# Substitutions in a nanobody modelled against a Sphingomonas DUF2158 protein

## The starting design

The starting design is a 126-residue nanobody that lies along a strand of its target, a DUF2158 domain-containing protein from Sphingomonas. All structures and outcomes here are computed, with no affinity measured.

Target sequence: MSEFVKGDTVKLKSSGPVMTVTNVGENYGTPTVWTTWFDGQKKLEGDFPPEALEKYSKPDRSARISSF

Starting nanobody: EVQLQASGGGLVQAGGSLRLSCAASGRTSEAAAMAWFRQAPGKEREFVTAIYLIIGGTSYTDSVKGRFTISRDNAKNTVYLEMNSLKPEDTAVYYCATVLKGGDPFSSRAEDWDYWGQGTQVTVSS

Folding the sequences together gives this model.
Amino acid sequence: MSEFVKGDTVKLKSSGPVMTVTNVGENYGTPTVWTTWFDGQKKLEGDFPPEALEKYSKPDRSARISSF
Amino acid sequence: EVQLQASGGGLVQAGGSLRLSCAASGRTSEAAAMAWFRQAPGKEREFVTAIYLIIGGTSYTDSVKGRFTISRDNAKNTVYLEMNSLKPEDTAVYYCATVLKGGDPFSSRAEDWDYWGQGTQVTVSS
């Protein structure tokens, strides 16, 4: 059951950076999700097993609209 | 404590290939990730690639993606860097490093990595 598509925002279930999915498929028959992210100005690219990832949603900004 | 020994450097023509090895010993079961960094003369040590031992997966700095591949043997004591399509700008001393459980294995900053091997020189001639 694949929940990931190109363009999704994800992070590792344990910890780690917020990443963008660049591709989904198989690497030599093993299910794989490819991602990219930045560490400061450095662009990084990774490949991870799908079961290590979860979709990430930024907190809703409407919940931060203050009622003074 | 983890002891790291990097080897496999040398002189190669542009477009050529090299394979670096990093042998780990000591308390290797405490490692969360292993990485390669490199340092060209007059520059800061920069992140190249990492392999994540607990969660699985790998990462690469953008300039080496598609050309370099990090891997490990099944015994988990040796990590390799397969370097293909080498360019003169890949010339550097290459260092392997490890970060222990509790550290940040996703950091590209050298100061966040716990143990370091001696460097191995890679020189790519045009």
């Amino acid at each position: 059951m694949s929940e990931f598509v190109k363009g999704d925002t994800v992070k590792l279930k344990s910890s780690g950076p917020v990443m963008t999915v660049t591709n989904v498929g198989e690497n030599y028959g093993t299910p794989t999700v490819w991602t990219t992210w930045f560490d400061g100005q450095k662009k990084l690219e990774g490949d991870f097993p799908p079961e290590a990832l979860e979709k990430y949603s930024k907190p809703d900004r409407s919940a931060r609209i203050s009622s003074f | 404590e983890v002891q790291l020994q990097a080897s496999g450097g040398g002189l190669v023509q542009a477009g050529g290939s090299l394979r670096l090895s990093c042998a780990a010993s000591g308390r290797t079961s405490e490692a969360a990730a292993m990485a390669w960094f490199r340092q060209a003369p007059g520059k800061e040590r920069e992140f190249v690639t990492a392999i994540y031992l607990i969660i699985g997966g790998t990462s690469y700095t953008d300039s080496v993606k598609g050309r370099f591949t990090i891997s490990r043997d099944n015994a988990k004591n040796t990590v390799y860097l397969e370097m293909n399509s080498l360019k003169p700008e890949d010339t550097a001393v290459y260092y392997c490093a490890t970060v222990l459980k509790g550290g940040d294995p996703f950091s590209s900053r050298a100061e966040d990595w716990d143990y370091w091997g001696q460097g191995t020189q890679v020189t790519v001639s045009s």

Numbering is sequential along each chain, not by an antibody scheme. Binder Thr58, Tyr60 and Asp62 pair backbone to backbone with target Asp47, Glu45 and Lys43, respectively. From the framework, Phe47 rests on target Leu44 and Lys65 forms a salt bridge with target Glu45, which also lies near the like-charged binder Asp62.

In CDR2, Tyr52 meets target Phe48, Ile55 meets target Leu12 and Phe48, and Ser59 lies against target Trp37. In CDR3, Phe106 covers target Leu12, Gly16 and Pro17, while Ser108 hydrogen-bonds to target Asp39.

Each round makes substitutions in the template, the best nanobody up to that point, and is compared with it.

## Round 1: G56R and F106H

Together, G56R and F106H are expected to reduce affinity. In the template, Gly56 grazes target Phe48 and Pro49, and Phe106 covers target Leu12, Gly16 and Pro17. The variant cannot be placed reliably, so its contacts are unknown. A more polar ring may suit that nonpolar patch poorly, or arginine may disturb CDR2. Neither is kept.

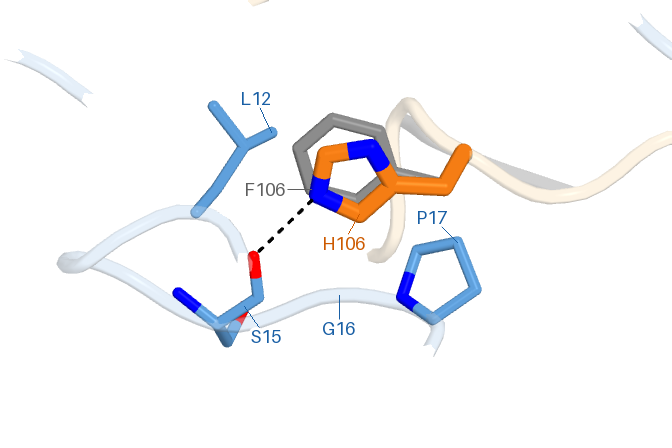
F106H near target Leu12, Gly16 and Pro17, with the old side chain gray, the new one orange and target residues blue. Throughout, dashed lines are the polar contacts of just the one model drawn; some don't hold up in repeat predictions, and the text doesn't count them.

## Round 2: T58R

T58R comes out ahead in the prediction. This CDR2 position keeps its backbone pairing with target Asp47, while threonine's additional hydrogen bond gives way to packing and a salt bridge with the same residue. Fuller contact and complementary charge plausibly explain the gain. Arg58 enters the template.

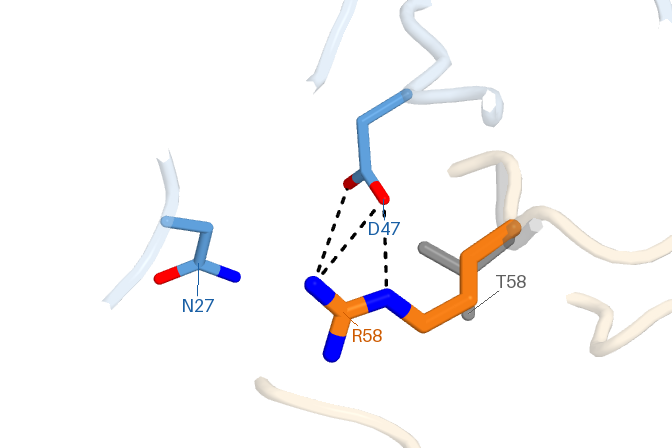
T58R beside target Asn27 and Asp47.

## Round 3: D104N

D104N is predicted to be neutral. Neither aspartate nor asparagine at this CDR3 position makes lasting contact with the target, which is probably why removing the charge matters little. The template retains Asp104.

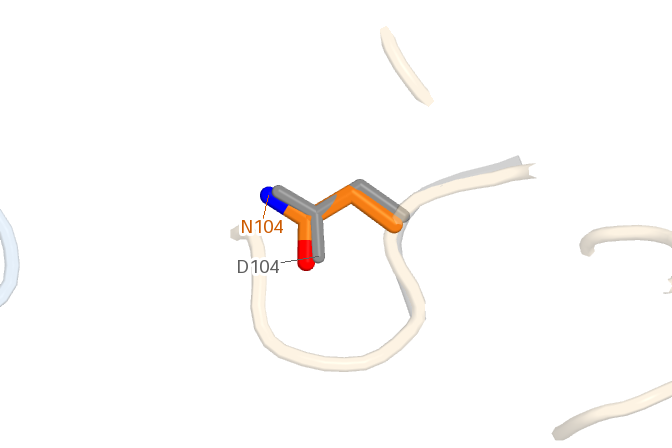
D104N, with no target residue close enough to be drawn.

## Round 4: F106M and S108T

The CDR3 pair F106M and S108T is predicted to be beneficial. Met106 keeps target Leu12 and Pro17, gives up Gly16, and reaches Trp37 and Phe48, perhaps because a flexible chain fits where a rigid ring cannot. Thr108 loses serine's backbone hydrogen bond to target Asp39 but still hydrogen-bonds to that residue, and adds contact with target Leu44. Either could supply the gain, and both are carried forward.

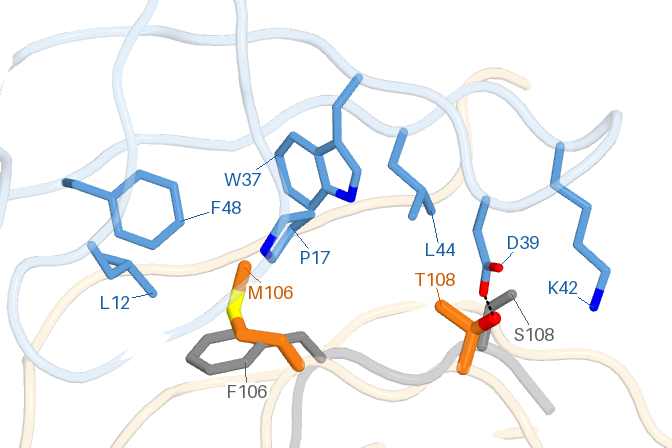
F106M and S108T among target Leu12, Pro17, Trp37, Asp39, Leu44 and Phe48.

## Round 5: S59T

S59T leaves the predicted affinity essentially unchanged. Threonine lies against target Trp37 as serine does, and binder Tyr52 picks up contact with target Leu12. An extra methyl group appears to be accommodated without clear benefit, so Ser59 stays.

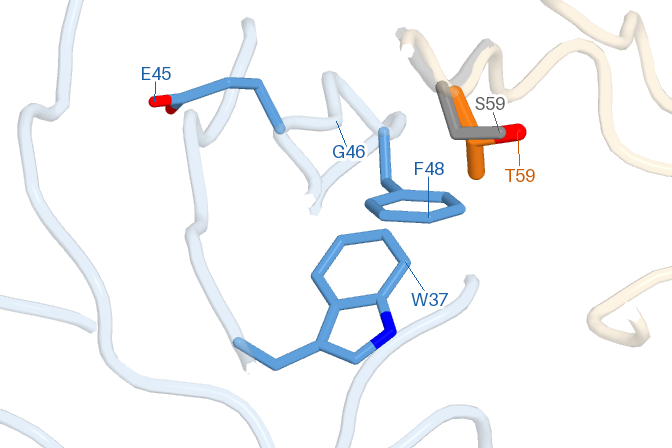
S59T beside target Trp37, Glu45, Gly46 and Phe48.

## Round 6: G56E and S59G

The variant with G56E and S59G underperforms in silico. Glu56 only brushes target Pro49, and Gly59, lacking a side chain, is left with faint contact to target Trp37, Glu45 and Gly46. Target Phe48 gains contact with binder Ile55 but loses Met106. Uncovering the tryptophan is a plausible cost, although the glutamate may contribute. The template is unchanged.

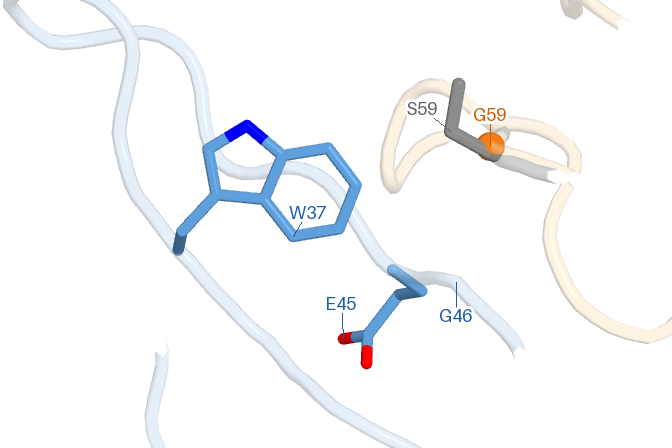
S59G near target Trp37, Glu45 and Gly46.

## Round 7: G56D and S59L

G56D with S59L is predicted to be tolerated, without a gain. Asp56 skims target Asp47, and Leu59 maintains the contact with target Trp37. Nearby, binder Tyr52 trades target Phe48 for Leu12 and a hydrogen bond to Ser14, while binder Ile55 moves from target Leu12 to Ala52. These exchanges may cancel, and the pair is not adopted. Since an acid at 56 is accepted here, Gly59 becomes the likelier liability in round 6.

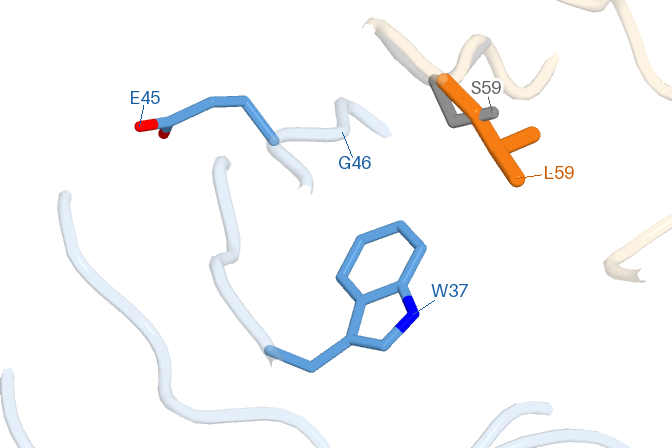
S59L near target Trp37, Glu45 and Gly46.

## Round 8: R58H and T108K

Combining R58H and T108K is predicted to be severely damaging. His58 keeps the backbone pairing and packing with target Asp47, with a hydrogen bond in place of the salt bridge. Lys108 touches target Asp39 and Leu44 but loses threonine's hydrogen bond, and forms no salt bridge despite the neighboring acid. This round cannot separate the two losses, and both substitutions are dropped.

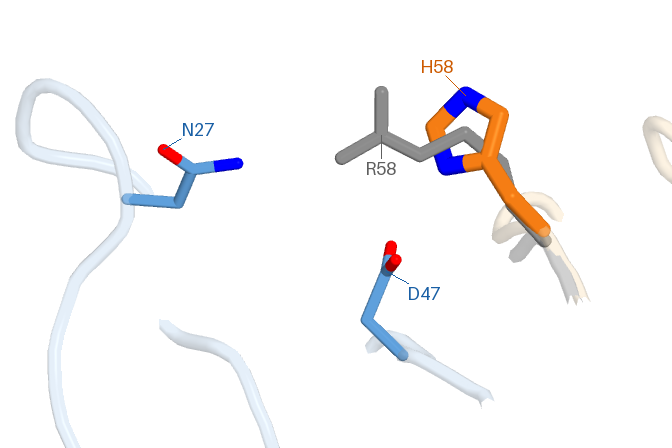
R58H beside target Asn27 and Asp47.

## Round 9: E30R and Y52L

With E30R and Y52L, the nanobody outperforms the template in silico. Position 30, in CDR1, has no persistent target contact with either charge. Leu52 only grazes target Leu12 and Phe48, whereas tyrosine sits firmly against Phe48. The contacts do not explain the improvement. Both substitutions join the template.

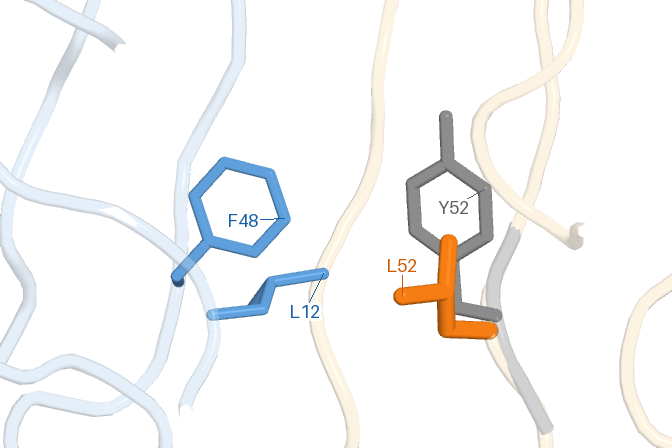
Y52L near target Leu12 and Phe48.

## Round 10: S59K and T108I

S59K together with T108I is expected to reduce affinity sharply. Lys59 still lies against target Trp37 but brings a charge to that aromatic surface. Ile108 touches target Asp39, Lys42 and Leu44, yet has no hydroxyl to bond with Asp39. That bond is also missing in round 8, which suggests that it matters, although neither round isolates it. The template stands.

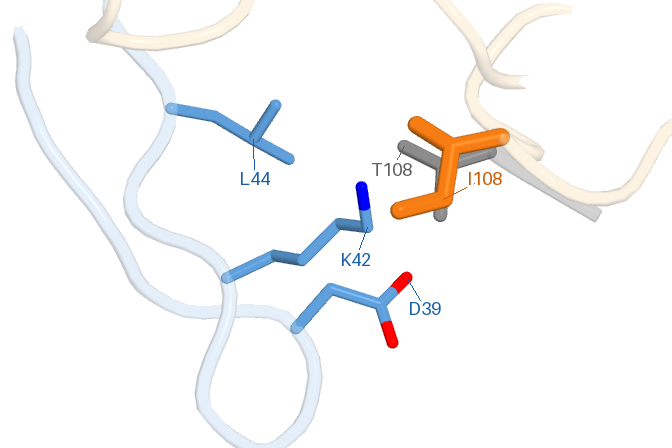
T108I among target Asp39, Lys42 and Leu44.

## Round 11: R58H and S59I

Pairing R58H with S59I is expected to enhance affinity. His58 again exchanges the salt bridge with target Asp47 for a hydrogen bond, retaining the packing and backbone pairing. Ile59 presents a branched hydrocarbon to target Trp37, and binder Leu52 settles against target Phe48. Better nonpolar packing is a reasonable explanation, though the credit cannot be divided. Both are carried forward, and the result points toward Lys108 as the main problem in round 8.

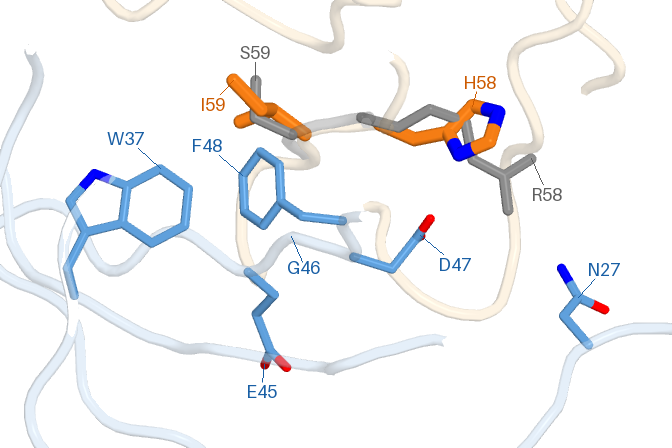
R58H and S59I near target Trp37, Glu45, Gly46, Asp47 and Phe48.

## Round 12: G57A and T108S

G57A plus T108S comes out level in the prediction. Gly57 only skims target Asp47, Phe48 and Pro49, whereas alanine rests on Phe48. Binder Leu52 loses that phenylalanine, and Ile55 shifts from target Leu12 to Ala52. Ser108 gives up target Leu44 but keeps a hydrogen bond to Asp39 and adds backbone bonds to Asp39 and Lys42. Either small hydroxyl residue seems to serve at 108. The template does not change.

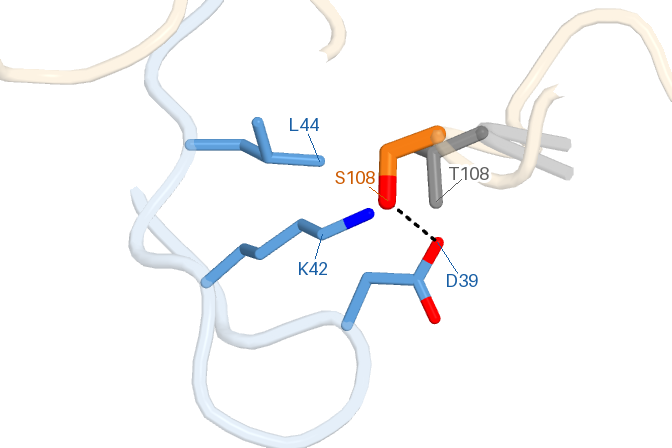
T108S among target Asp39, Lys42 and Leu44.

## Round 13: L52W and G57A

The combination of L52W and G57A comes out behind in the prediction. Trp52 contacts target Leu12 as well as Phe48, Ala57 again meets Phe48, and binder Ile55 moves from target Leu12 to Pro49. Because Ala57 is tolerated in round 12, the bulky tryptophan is the likelier cause, perhaps by crowding CDR2. Neither is retained.

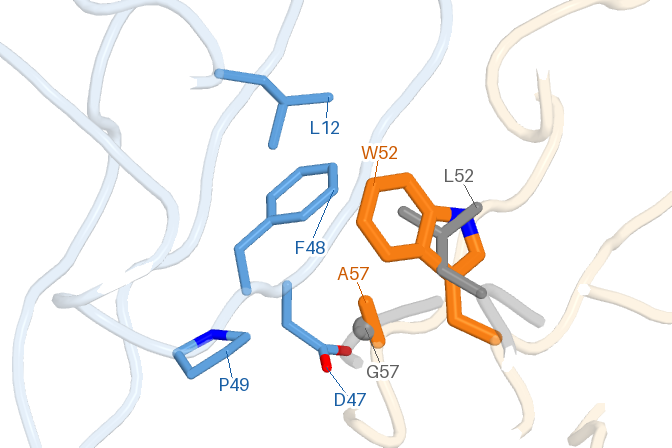
L52W and G57A near target Leu12, Asp47, Phe48 and Pro49.

## Round 14: I55A and H58Q

I55A with H58Q is predicted to be deleterious. Isoleucine's packing against target Leu12 dwindles to light contact between alanine and target Leu12, Pro49 and Ala52. Gln58 still pairs with and lies against target Asp47, but histidine's additional hydrogen bond is replaced by one involving backbone. Either change could account for the loss, and the template keeps Ile55 and His58.

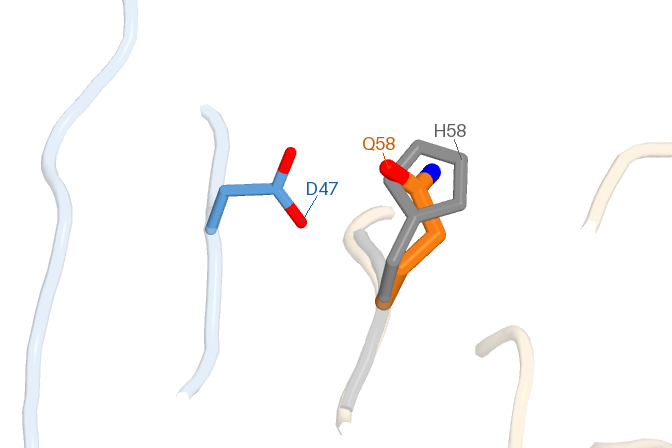
H58Q beside target Asp47.

## Round 15: G57N

On its own, G57N underperforms in silico. Asparagine hydrogen-bonds to the backbone of target Asp47 and rests on Phe48, while binder Leu52 loses Phe48 and Ile55 gains target Pro49. The new contacts do not translate into a benefit. This position may accept glycine or alanine but strain with anything larger. Gly57 remains.

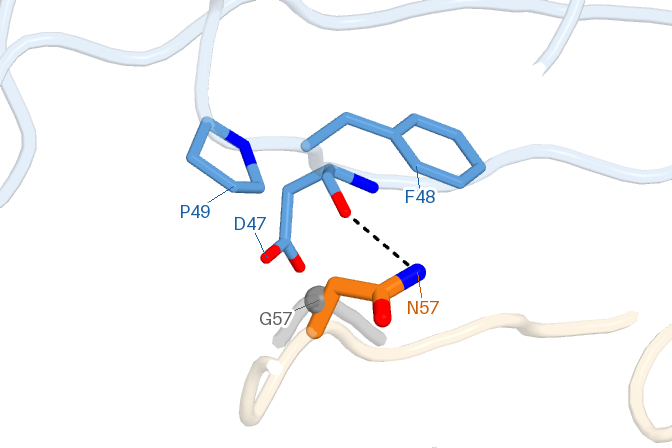
G57N beside target Asp47, Phe48 and Pro49.

## Round 16: I59L and T108N

I59L and T108N jointly are expected to reduce affinity. Leu59 keeps target Trp37 and adds Phe48. Asn108 hydrogen-bonds to and lies against target Asp39 but loses Leu44. A bond to Asp39 thus does not guarantee a good outcome, and side-chain shape at either position may be responsible. Both are set aside.

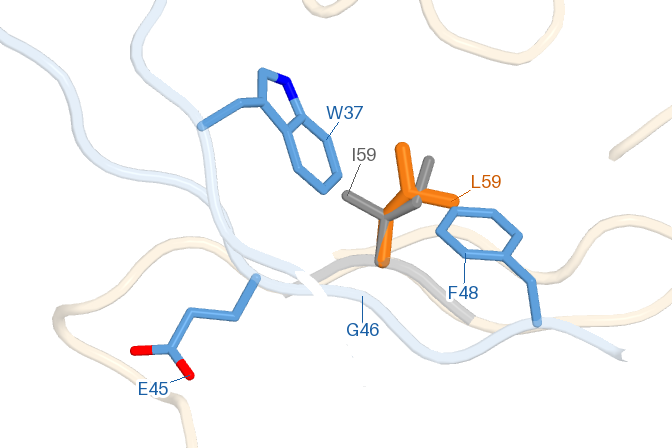
I59L near target Trp37, Glu45, Gly46 and Phe48.

## Round 17: I59N

I59N falls far behind in the prediction. Asparagine still contacts target Trp37, so the difference probably lies in chemistry: an amide is costly to bury against an aromatic ring, and asparagine favors strand geometry less than isoleucine does. The template keeps Ile59.

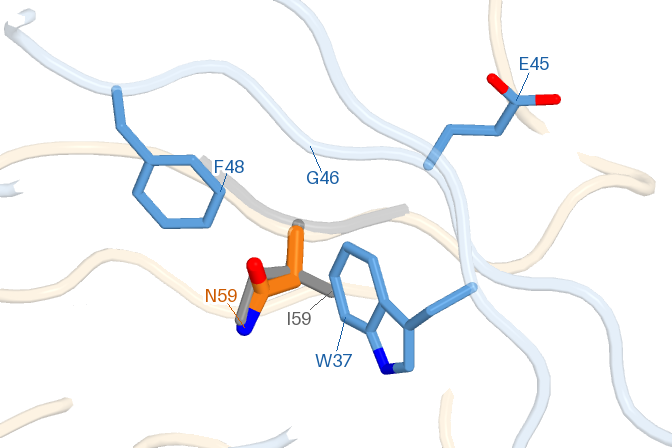
I59N near target Trp37, Glu45, Gly46 and Phe48.

## Round 18: I59D

I59D is predicted to be strongly deleterious. Isoleucine rests on target Trp37, but the aspartate variant yields no dependable binding arrangement to inspect. A carboxylate would presumably be even harder to bury there than an amide, especially near target Glu45 and Asp47. It is not adopted.

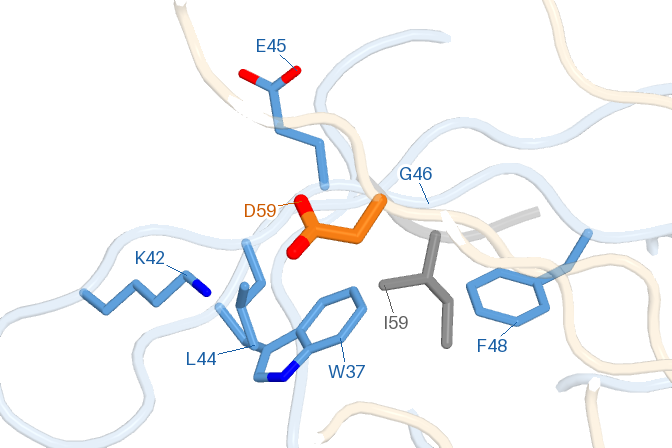
I59D with target Trp37, Leu44, Glu45, Gly46 and Phe48.

## Round 19: G57Y and I59D

G57Y combined with I59D underperforms by a wide margin in silico. The substitutions replace a glycine that skims target Asp47, Phe48 and Pro49 and the isoleucine on target Trp37, and the complex is again too uncertain to interpret. Asp59 alone causes a large loss, so tyrosine can only be said not to rescue it. The template is retained.

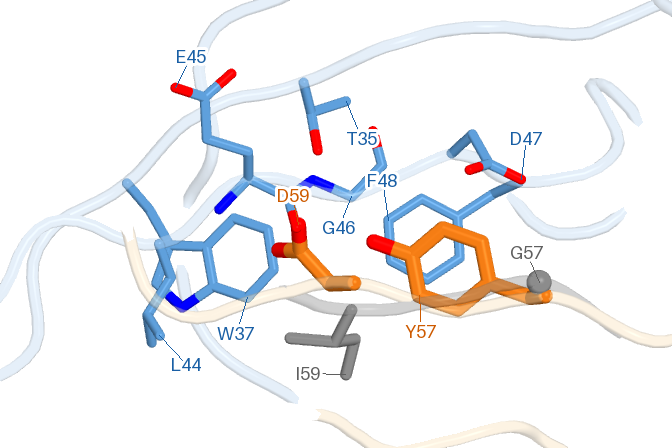
G57Y and I59D laid onto the earlier design's pose, near target Trp37, Glu45, Asp47, Phe48 and Pro49.

## The final design

The best design overall is the template from round 11, carrying E30R, Y52L, T58H, S59I, F106M and S108T. It comes out far ahead of the starting design in the prediction, with a confidently modelled interface.

Final nanobody: EVQLQASGGGLVQAGGSLRLSCAASGRTSRAAAMAWFRQAPGKEREFVTAILLIIGGHIYTDSVKGRFTISRDNAKNTVYLEMNSLKPEDTAVYYCATVLKGGDPMSTRAEDWDYWGQGTQVTVSS

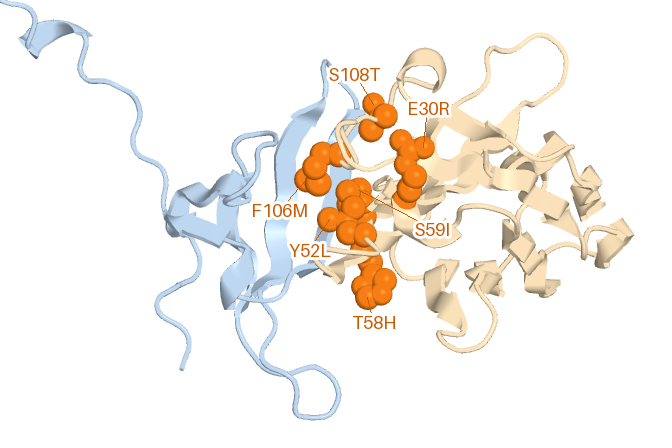
The final complex, with the target pale blue, the binder pale orange and the side chains that differ from the start as orange spheres.

## What the target wants from a binder

The predictions favor a binder that pairs along the target's strand, with positions 58, 60 and 62 bonded to the backbone of target Asp47, Glu45 and Lys43. Arginine or histidine at 58 also engages Asp47 through its side chain. Framework Phe47 and Thr61 rest on target Leu44, and Lys65 on target Glu45, although these positions are not varied.

Beside that strand, the favored design covers target Leu12, Pro17, Trp37 and Phe48 with medium-sized nonpolar side chains: Leu52, Ile55, Ile59 and Met106. The evidence is clearest at 59, where replacing isoleucine with asparagine or aspartate is predicted to be very costly. At 108, the predictions favor threonine or serine hydrogen-bonded to target Asp39, and at 57 they favor staying as small as glycine or alanine.

Beyond those replacements at 59, the clearest substitution to avoid is asparagine at 57. Tryptophan at 52, alanine at 55, glutamine at 58, glycine or lysine at 59, and lysine, isoleucine or asparagine at 108 are also suspect, as are Arg56 and His106, but each appears only in a pair. Throughout, added contact alone is a poor guide to predicted affinity, and the size and polarity of each side chain seem to matter more.